Side-chain swaps in a minibinder against a Natronococcus amylolyticus epimerase/dehydratase

The target is the NAD-dependent epimerase/dehydratase from Natronococcus amylolyticus.

Target sequence: MYPPRGFDYIDETVEPACPKSAVYYRTKWEAHYEVARPLLDDGLPLVIVQPGVVYGPGDKSYGSIRGMFRNYLRGDLPMIPRNHYVPWDHVGDIAAGHLRAMEREAPGETYIISGKPRDAVDVLECAEEITGVSVPRVVSPKVFAGLASIMGITERIVPLPEGFEAEALRFFTDVRWPVDNSKASEELGITHRPLEEGLRDYLEWELAQLDMRGDAKGEPREVAP

Starting binder: MSLPEEVMKAYNENKDKSAEELHKVVMKLLQSNPKIGAPPPPKELIKGKKFFILSIFLKYFSN

Backbone model:
Amino acid sequence: MYPPRGFDYIDETVEPACPKSAVYYRTKWEAHYEVARPLLDDGLPLVIVQPGVVYGPGDKSYGSIRGMFRNYLRGDLPMIPRNHYVPWDHVGDIAAGHLRAMEREAPGETYIISGKPRDAVDVLECAEEITGVSVPRVVSPKVFAGLASIMGITERIVPLPEGFEAEALRFFTDVRWPVDNSKASEELGITHRPLEEGLRDYLEWELAQLDMRGDAKGEPREVAP
Amino acid sequence: MSLPEEVMKAYNENKDKSAEELHKVVMKLLQSNPKIGAPPPPKELIKGKKFFILSIFLKYFSN
């Protein structure tokens, strides 16, 4: 994650300090500055691409984002914090961005290929319009961070369900990530579908994976264009 | 030896081989590191290309 520096936006020139709050964000910082950047400086013919938070059909991971959506759909997500403002990118648009970078063939370049940022609460409000599943209780980031700390202690004693591990909760930290993708838009021609379209595509897939006909939740609703 | 040093060694030892062989060696090293989220490129796009794409921040493409 890029910490705020008083900028209105974050572009490829911003060099953030190593994040301290979550292993996920530290790992991404380390991948960029301890692996990718030294390789670039040493002359590996390398293009670096930087997507945002990726969602979409075909995700076989059980990372924090998928875990959040699965728990939401099951009615098992008790809360969502305010102020988690990051790009939410459909996997198809990110895959297309990778293909555009391959076709451009510009080693030495770095591209932010993520789209317009949205707050996690807004994302779940959109999901409610699609599925009819209510947005859970919205809480302050401090309340949510406190829960993550409690779960960090608890998980040393007992295993926790998907999405309730401390690290999964720490992913949803108080962050503002106002990325500017104008370089990739201009040089690679990347585009991003509207969130409503991308979420409908993903949530219909995820509901099928969960076999929601056995649950109290309904089918995804059609969303007018 | 650090991961960047291992990758550069593998690159320099294999850069005169086919693009497929070069990618196989280099990407295997990069993908062995859990900090790197680079998906393998489609084989159609590799076709003689001897450059690499690193995707930083894509956790969801790796299983």

All structures and effects on binding described here are computational predictions, not measured results.

Round 1 makes the binder swaps F51→W, S55→I and Y60→F, and the result ranks lower than the start. W51 keeps the loop's contacts and adds the target's P107. In the binder's strand, I55 reaches the target's V49 and P51 but cannot hydrogen bond to H98 as serine does, while F60 loses hold of the target's I65. Either loss could contribute.

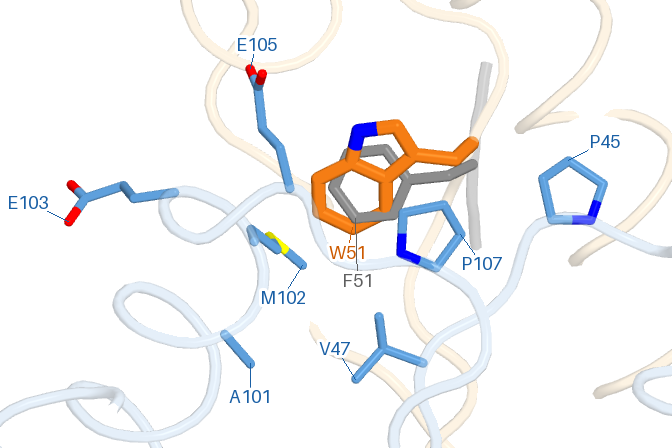
F51→W beside the target's P45, V47, M102, E105 and P107, with the old side chain gray, the new one orange and target residues blue. Dashes in these pictures mark polar contacts in a single prediction; some don't hold up in repeat predictions, and the text doesn't count them.

Round 2 tries L54→W, which the calculation disfavors. This strand residue keeps its backbone hydrogen bonds to the target's V47 and V49, and its reach extends beyond A36 and L46 to V35 and L39. The binder's I56 loses the target's A31, suggesting that the large ring crowds the strand against the target helix.

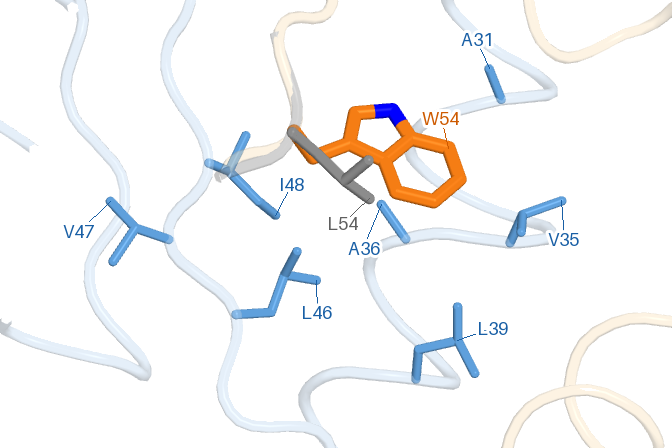
L54→W among the target's V35, A36, L39 and L46.

Round 3 tests F51→W alone, and it ranks level with the start. The larger ring again adds the target's P107, while the binder's I53 loses the target's A101. Round 1's setback therefore probably involves its other swaps.

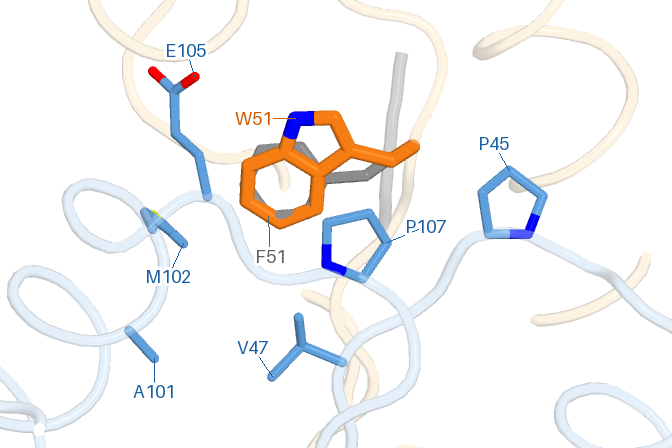
F51→W with the target's P45, V47, A101, M102 and P107.

Round 4 combines K49→H, K50→M and L54→M, giving a poorer predicted binder. In the loop, H49 trades a hydrogen bond to the target's M102 backbone for one to E105, and position 50 still only grazes the target's P45. M54 stretches to the target's V35, as tryptophan did, but its share of the loss is unknown.

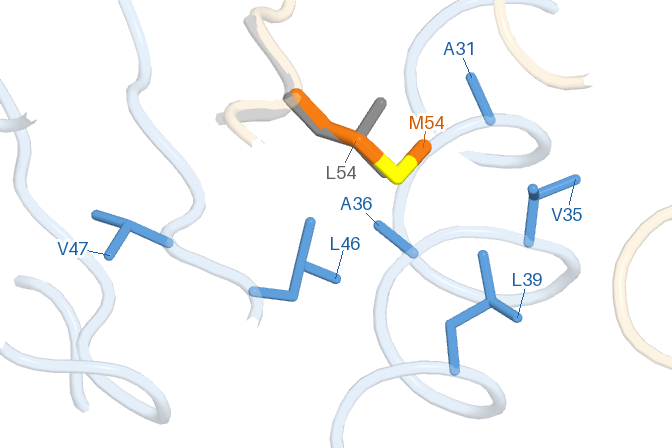
L54→M near the target's V35, A36 and L46.

Round 5, with K49→P, F51→I and F52→I, comes out far behind in the prediction. P49 cannot donate the hydrogen bond to the target's M102. I51 retains the target's E105 but lets go of P45, V47 and M102, and I52 shifts from the target's P45 to L46. Stripping aromatic cover from this hydrophobic patch is a plausible cause.

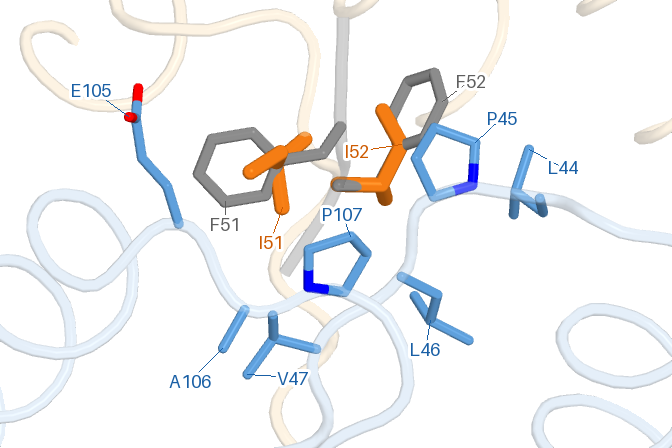
F51→I and F52→I beside the target's L44, P45, L46, V47 and E105.

Round 6 makes L58→V, with no clear change in rank. This loop residue leaves the target's P51 and V54 for Y24, T27 and K28, which suggests that the binder's tail has more than one comparable placement. The start remains the running best.

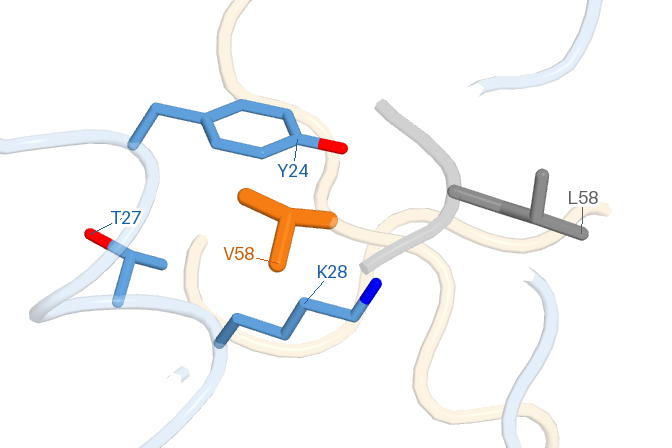
L58→V near the target's Y24, T27 and K28, with the old binder laid onto the new pose.

Round 7 brings together K35→R, F51→W and K59→S, and the calculation favors it. R35 gives up a salt bridge to the target's E30 and gains a backbone hydrogen bond to K28. W51 adds the target's P107, and S59 makes only glancing contacts. Beside it, the binder's L58 now meets the target's M1 and Y2, with a backbone hydrogen bond to M1. Since W51 alone is neutral, the gain may need the other swaps. All three enter the running best.

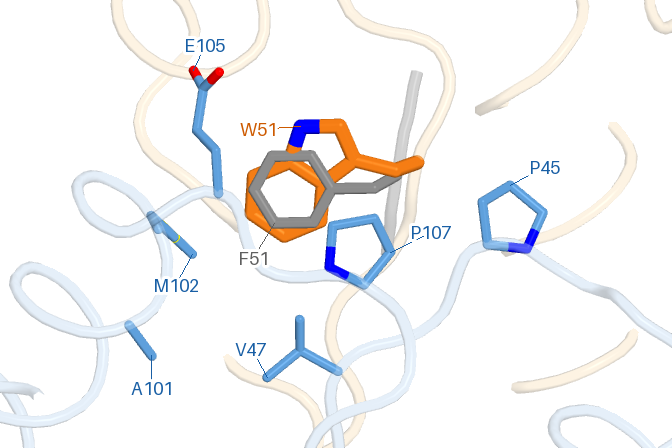
F51→W facing the target's P45, V47, M102, E105 and P107.

In round 8, F52→L ranks lower than the new running best. Leucine preserves both the contact with the target's L44 and the backbone pairing with P45 and V47, though the binder's K49 loses contact with the target's E105. The contacts explain little, but a flat ring may cover this site better.

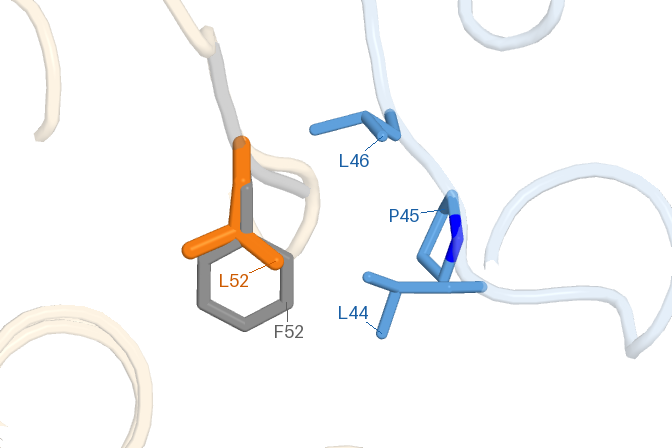
F52→L next to the target's L44, P45 and L46.

Round 9 applies M8→V, I53→V and I56→L, and falls behind in the prediction. In the binder's helix, methionine lies against the target's L39, D42 and L44, whereas valine only brushes the first two. V53 keeps its partners and L56 adds the target's A36 and I48, but the binder's L58 loses its backbone bond to the target's M1. The shortened helix side chain is one possible culprit.

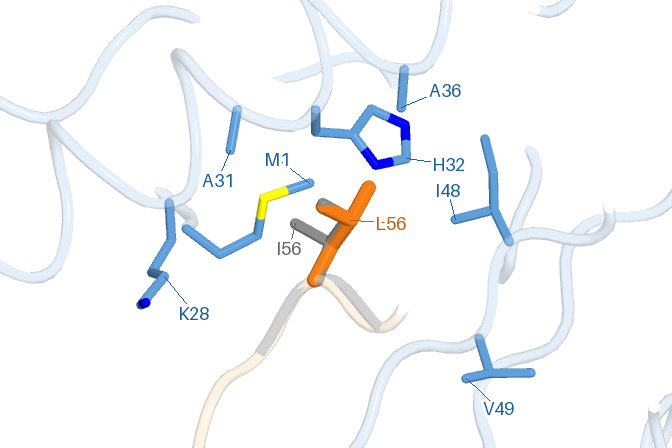
I56→L among the target's A31, H32, A36, I48 and V49.

Round 10 introduces S55→I, L58→I and F61→D, and ranks about even with the running best. I55 forfeits the hydrogen bond to the target's H98, I58 reaches the target's I112, W177 and V179, and D61 forms a salt bridge with the target's K28. Gains and losses may cancel, and the swaps are not kept.

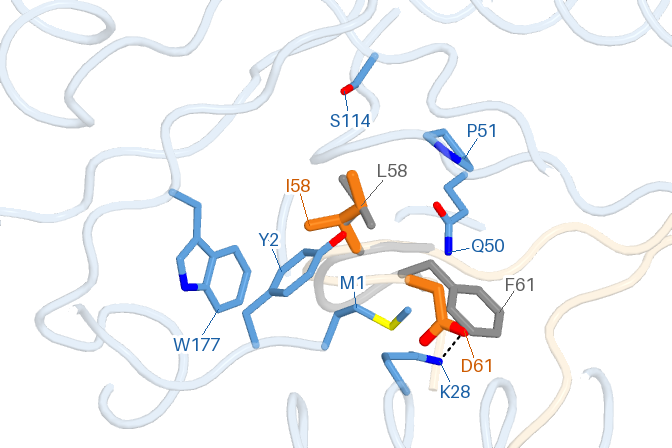
L58→I and F61→D with the target's M1, Y2, K28, Q50 and W177.

Round 11 tries L3→W, F57→H and L58→F, leaving the prediction essentially unchanged. W3 adds the target's L39 as the binder's P4 loses it. H57 hydrogen bonds to the target's G52 backbone, and F58 spreads as far as the target's S114, W177 and V179. The broader contact brings no net predicted benefit, so none is carried forward.

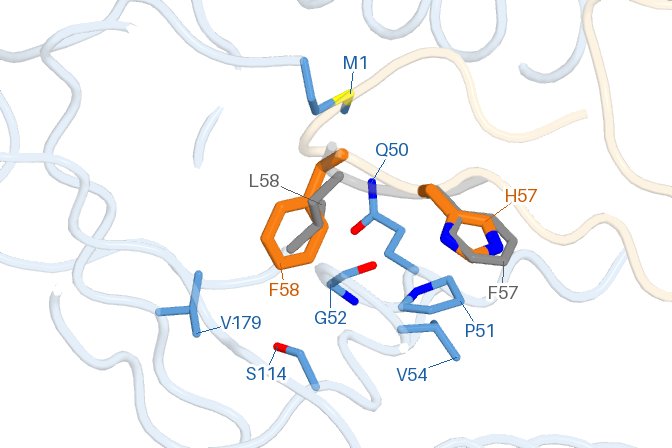
L58→F and F57→H near the target's M1, Q50, P51, G52, V54 and V179.

With S55→T in round 12, the design ranks much the same. Threonine's hydroxyl preserves the hydrogen bond to the target's H98, and its extra methyl allows contact with V49 and P51. The running best keeps serine.

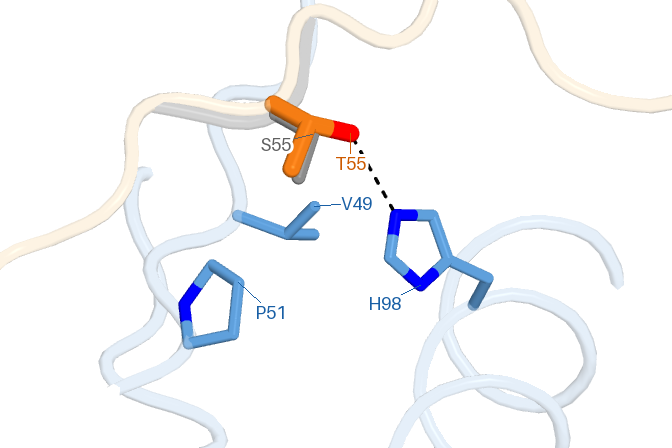
S55→T beside the target's V49, P51 and H98.

Round 13 makes L54→V and yields a better predicted binder. The side chain leaves the target's A36, keeps L46 and picks up I48, with the backbone pairing intact. Valine's branching suits a strand, and its compactness may ease the fit beneath the target helix, consistent with the setbacks involving tryptophan and methionine. V54 joins the running best.

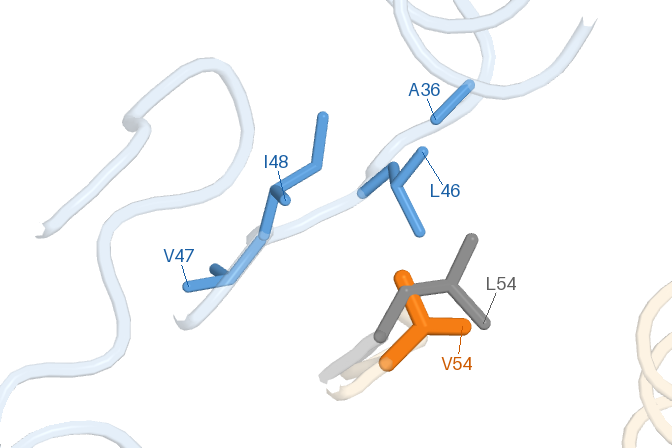
L54→V with the target's A36, L46, V47 and I48.

Round 14 repeats S55→T, now alongside V54, and it is disfavored by the calculation. Its local contacts match those of round 12, but the binder's R35, P42 and L45 lose the target's Y24, L99 and E103, respectively. The effect seems to depend on the surrounding sequence, perhaps through small shifts in the loops.

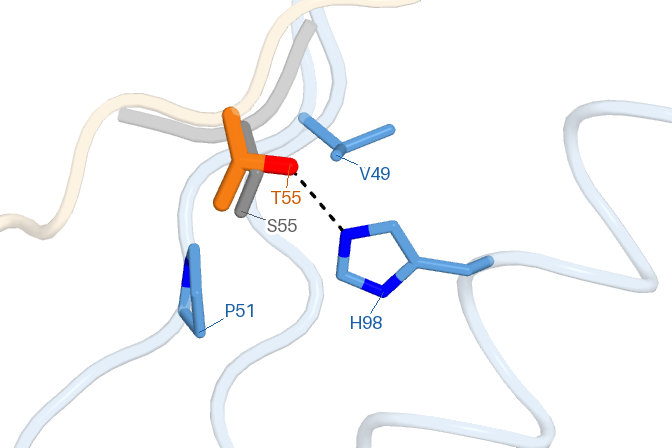
S55→T in the V54 binder, near the target's V49, P51 and H98.

Round 15 combines L3→A, M8→L and F61→Y, and ranks far lower. A3 no longer holds the target's V35, while L8 keeps methionine's partners. Y61 exchanges side-chain contact with the target's Y24, S64 and E167 for a backbone hydrogen bond to Y24. Lost contact at both ends of the binder may explain the drop, though no swap is isolated.

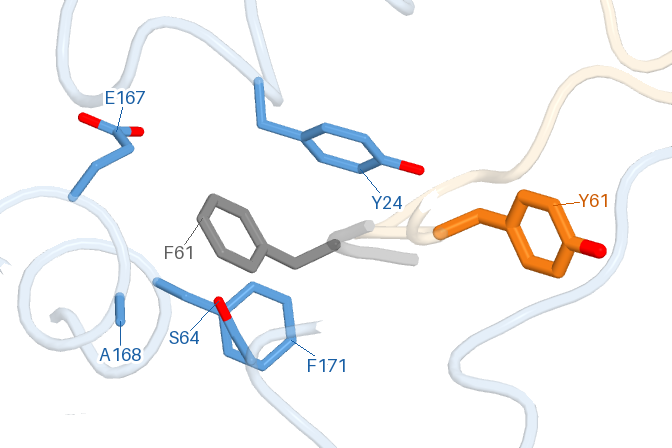
F61→Y near the target's Y24, S64, E167 and F171.

Round 16 makes G37→H, I46→M and S55→T, and comes out ahead in the prediction. Like glycine, H37 has no lasting target contact. M46 stays against the target's M102, and T55 touches the target's P51 while bonding to H98. Elsewhere, the binder's N33 meets the target's A31, and its F57 gains a backbone hydrogen bond to the target's K28. Threonine alone has not helped, so the loop swaps may matter, possibly by reshaping the chain. All three are kept.

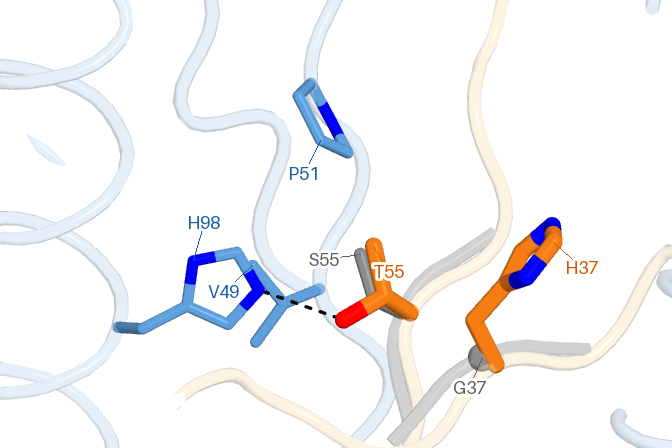
S55→T and G37→H, with the target's V49, P51 and H98.

This last design is the best overall. It carries K35→R, G37→H, I46→M, F51→W, L54→V, S55→T and K59→S, and is a far better predicted binder than the start, with a confidently modelled interface.

Final binder: MSLPEEVMKAYNENKDKSAEELHKVVMKLLQSNPRIHAPPPPKELMKGKKWFIVTIFLSYFSN

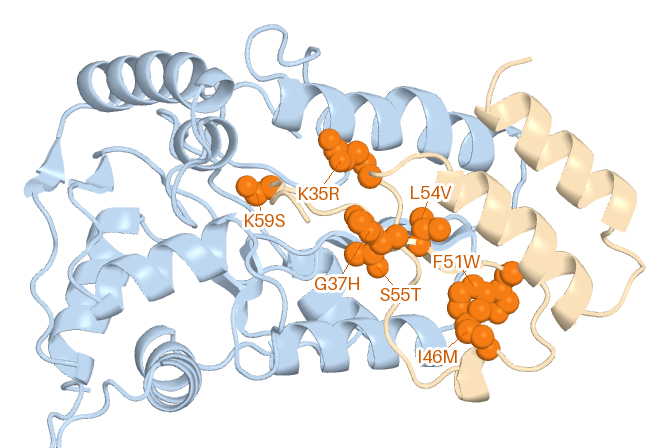
The whole final complex, with the target pale blue, the binder pale orange and side chains that differ from the start as orange spheres.

The predictions favor a binder whose strand, residues 52 to 56, pairs with the target backbone at P45, V47 and V49. They prefer compact valine at binder position 54, against the target's L46 and I48, and phenylalanine at 52, over L44. Either phenylalanine or tryptophan at 51 covers the target's P45, V47 and M102. Every improved design keeps a small hydroxyl side chain at 55 for the target's H98, though threonine's value depends on context.

Around that strand, the favored designs keep binder L3 and M8 against the target's hydrophobic V35, L39 and L44, and use arginine at 35 near the target's T27 and K28. Binder position 58 appears to tolerate several hydrophobic residues. The calculations argue against bulk at 54 and replacing the ring at 52, and less directly against losing the ring at 51 or shortening the helix side chains at 3 and 8. Extra contacts alone are a poor guide to predicted binding on this target.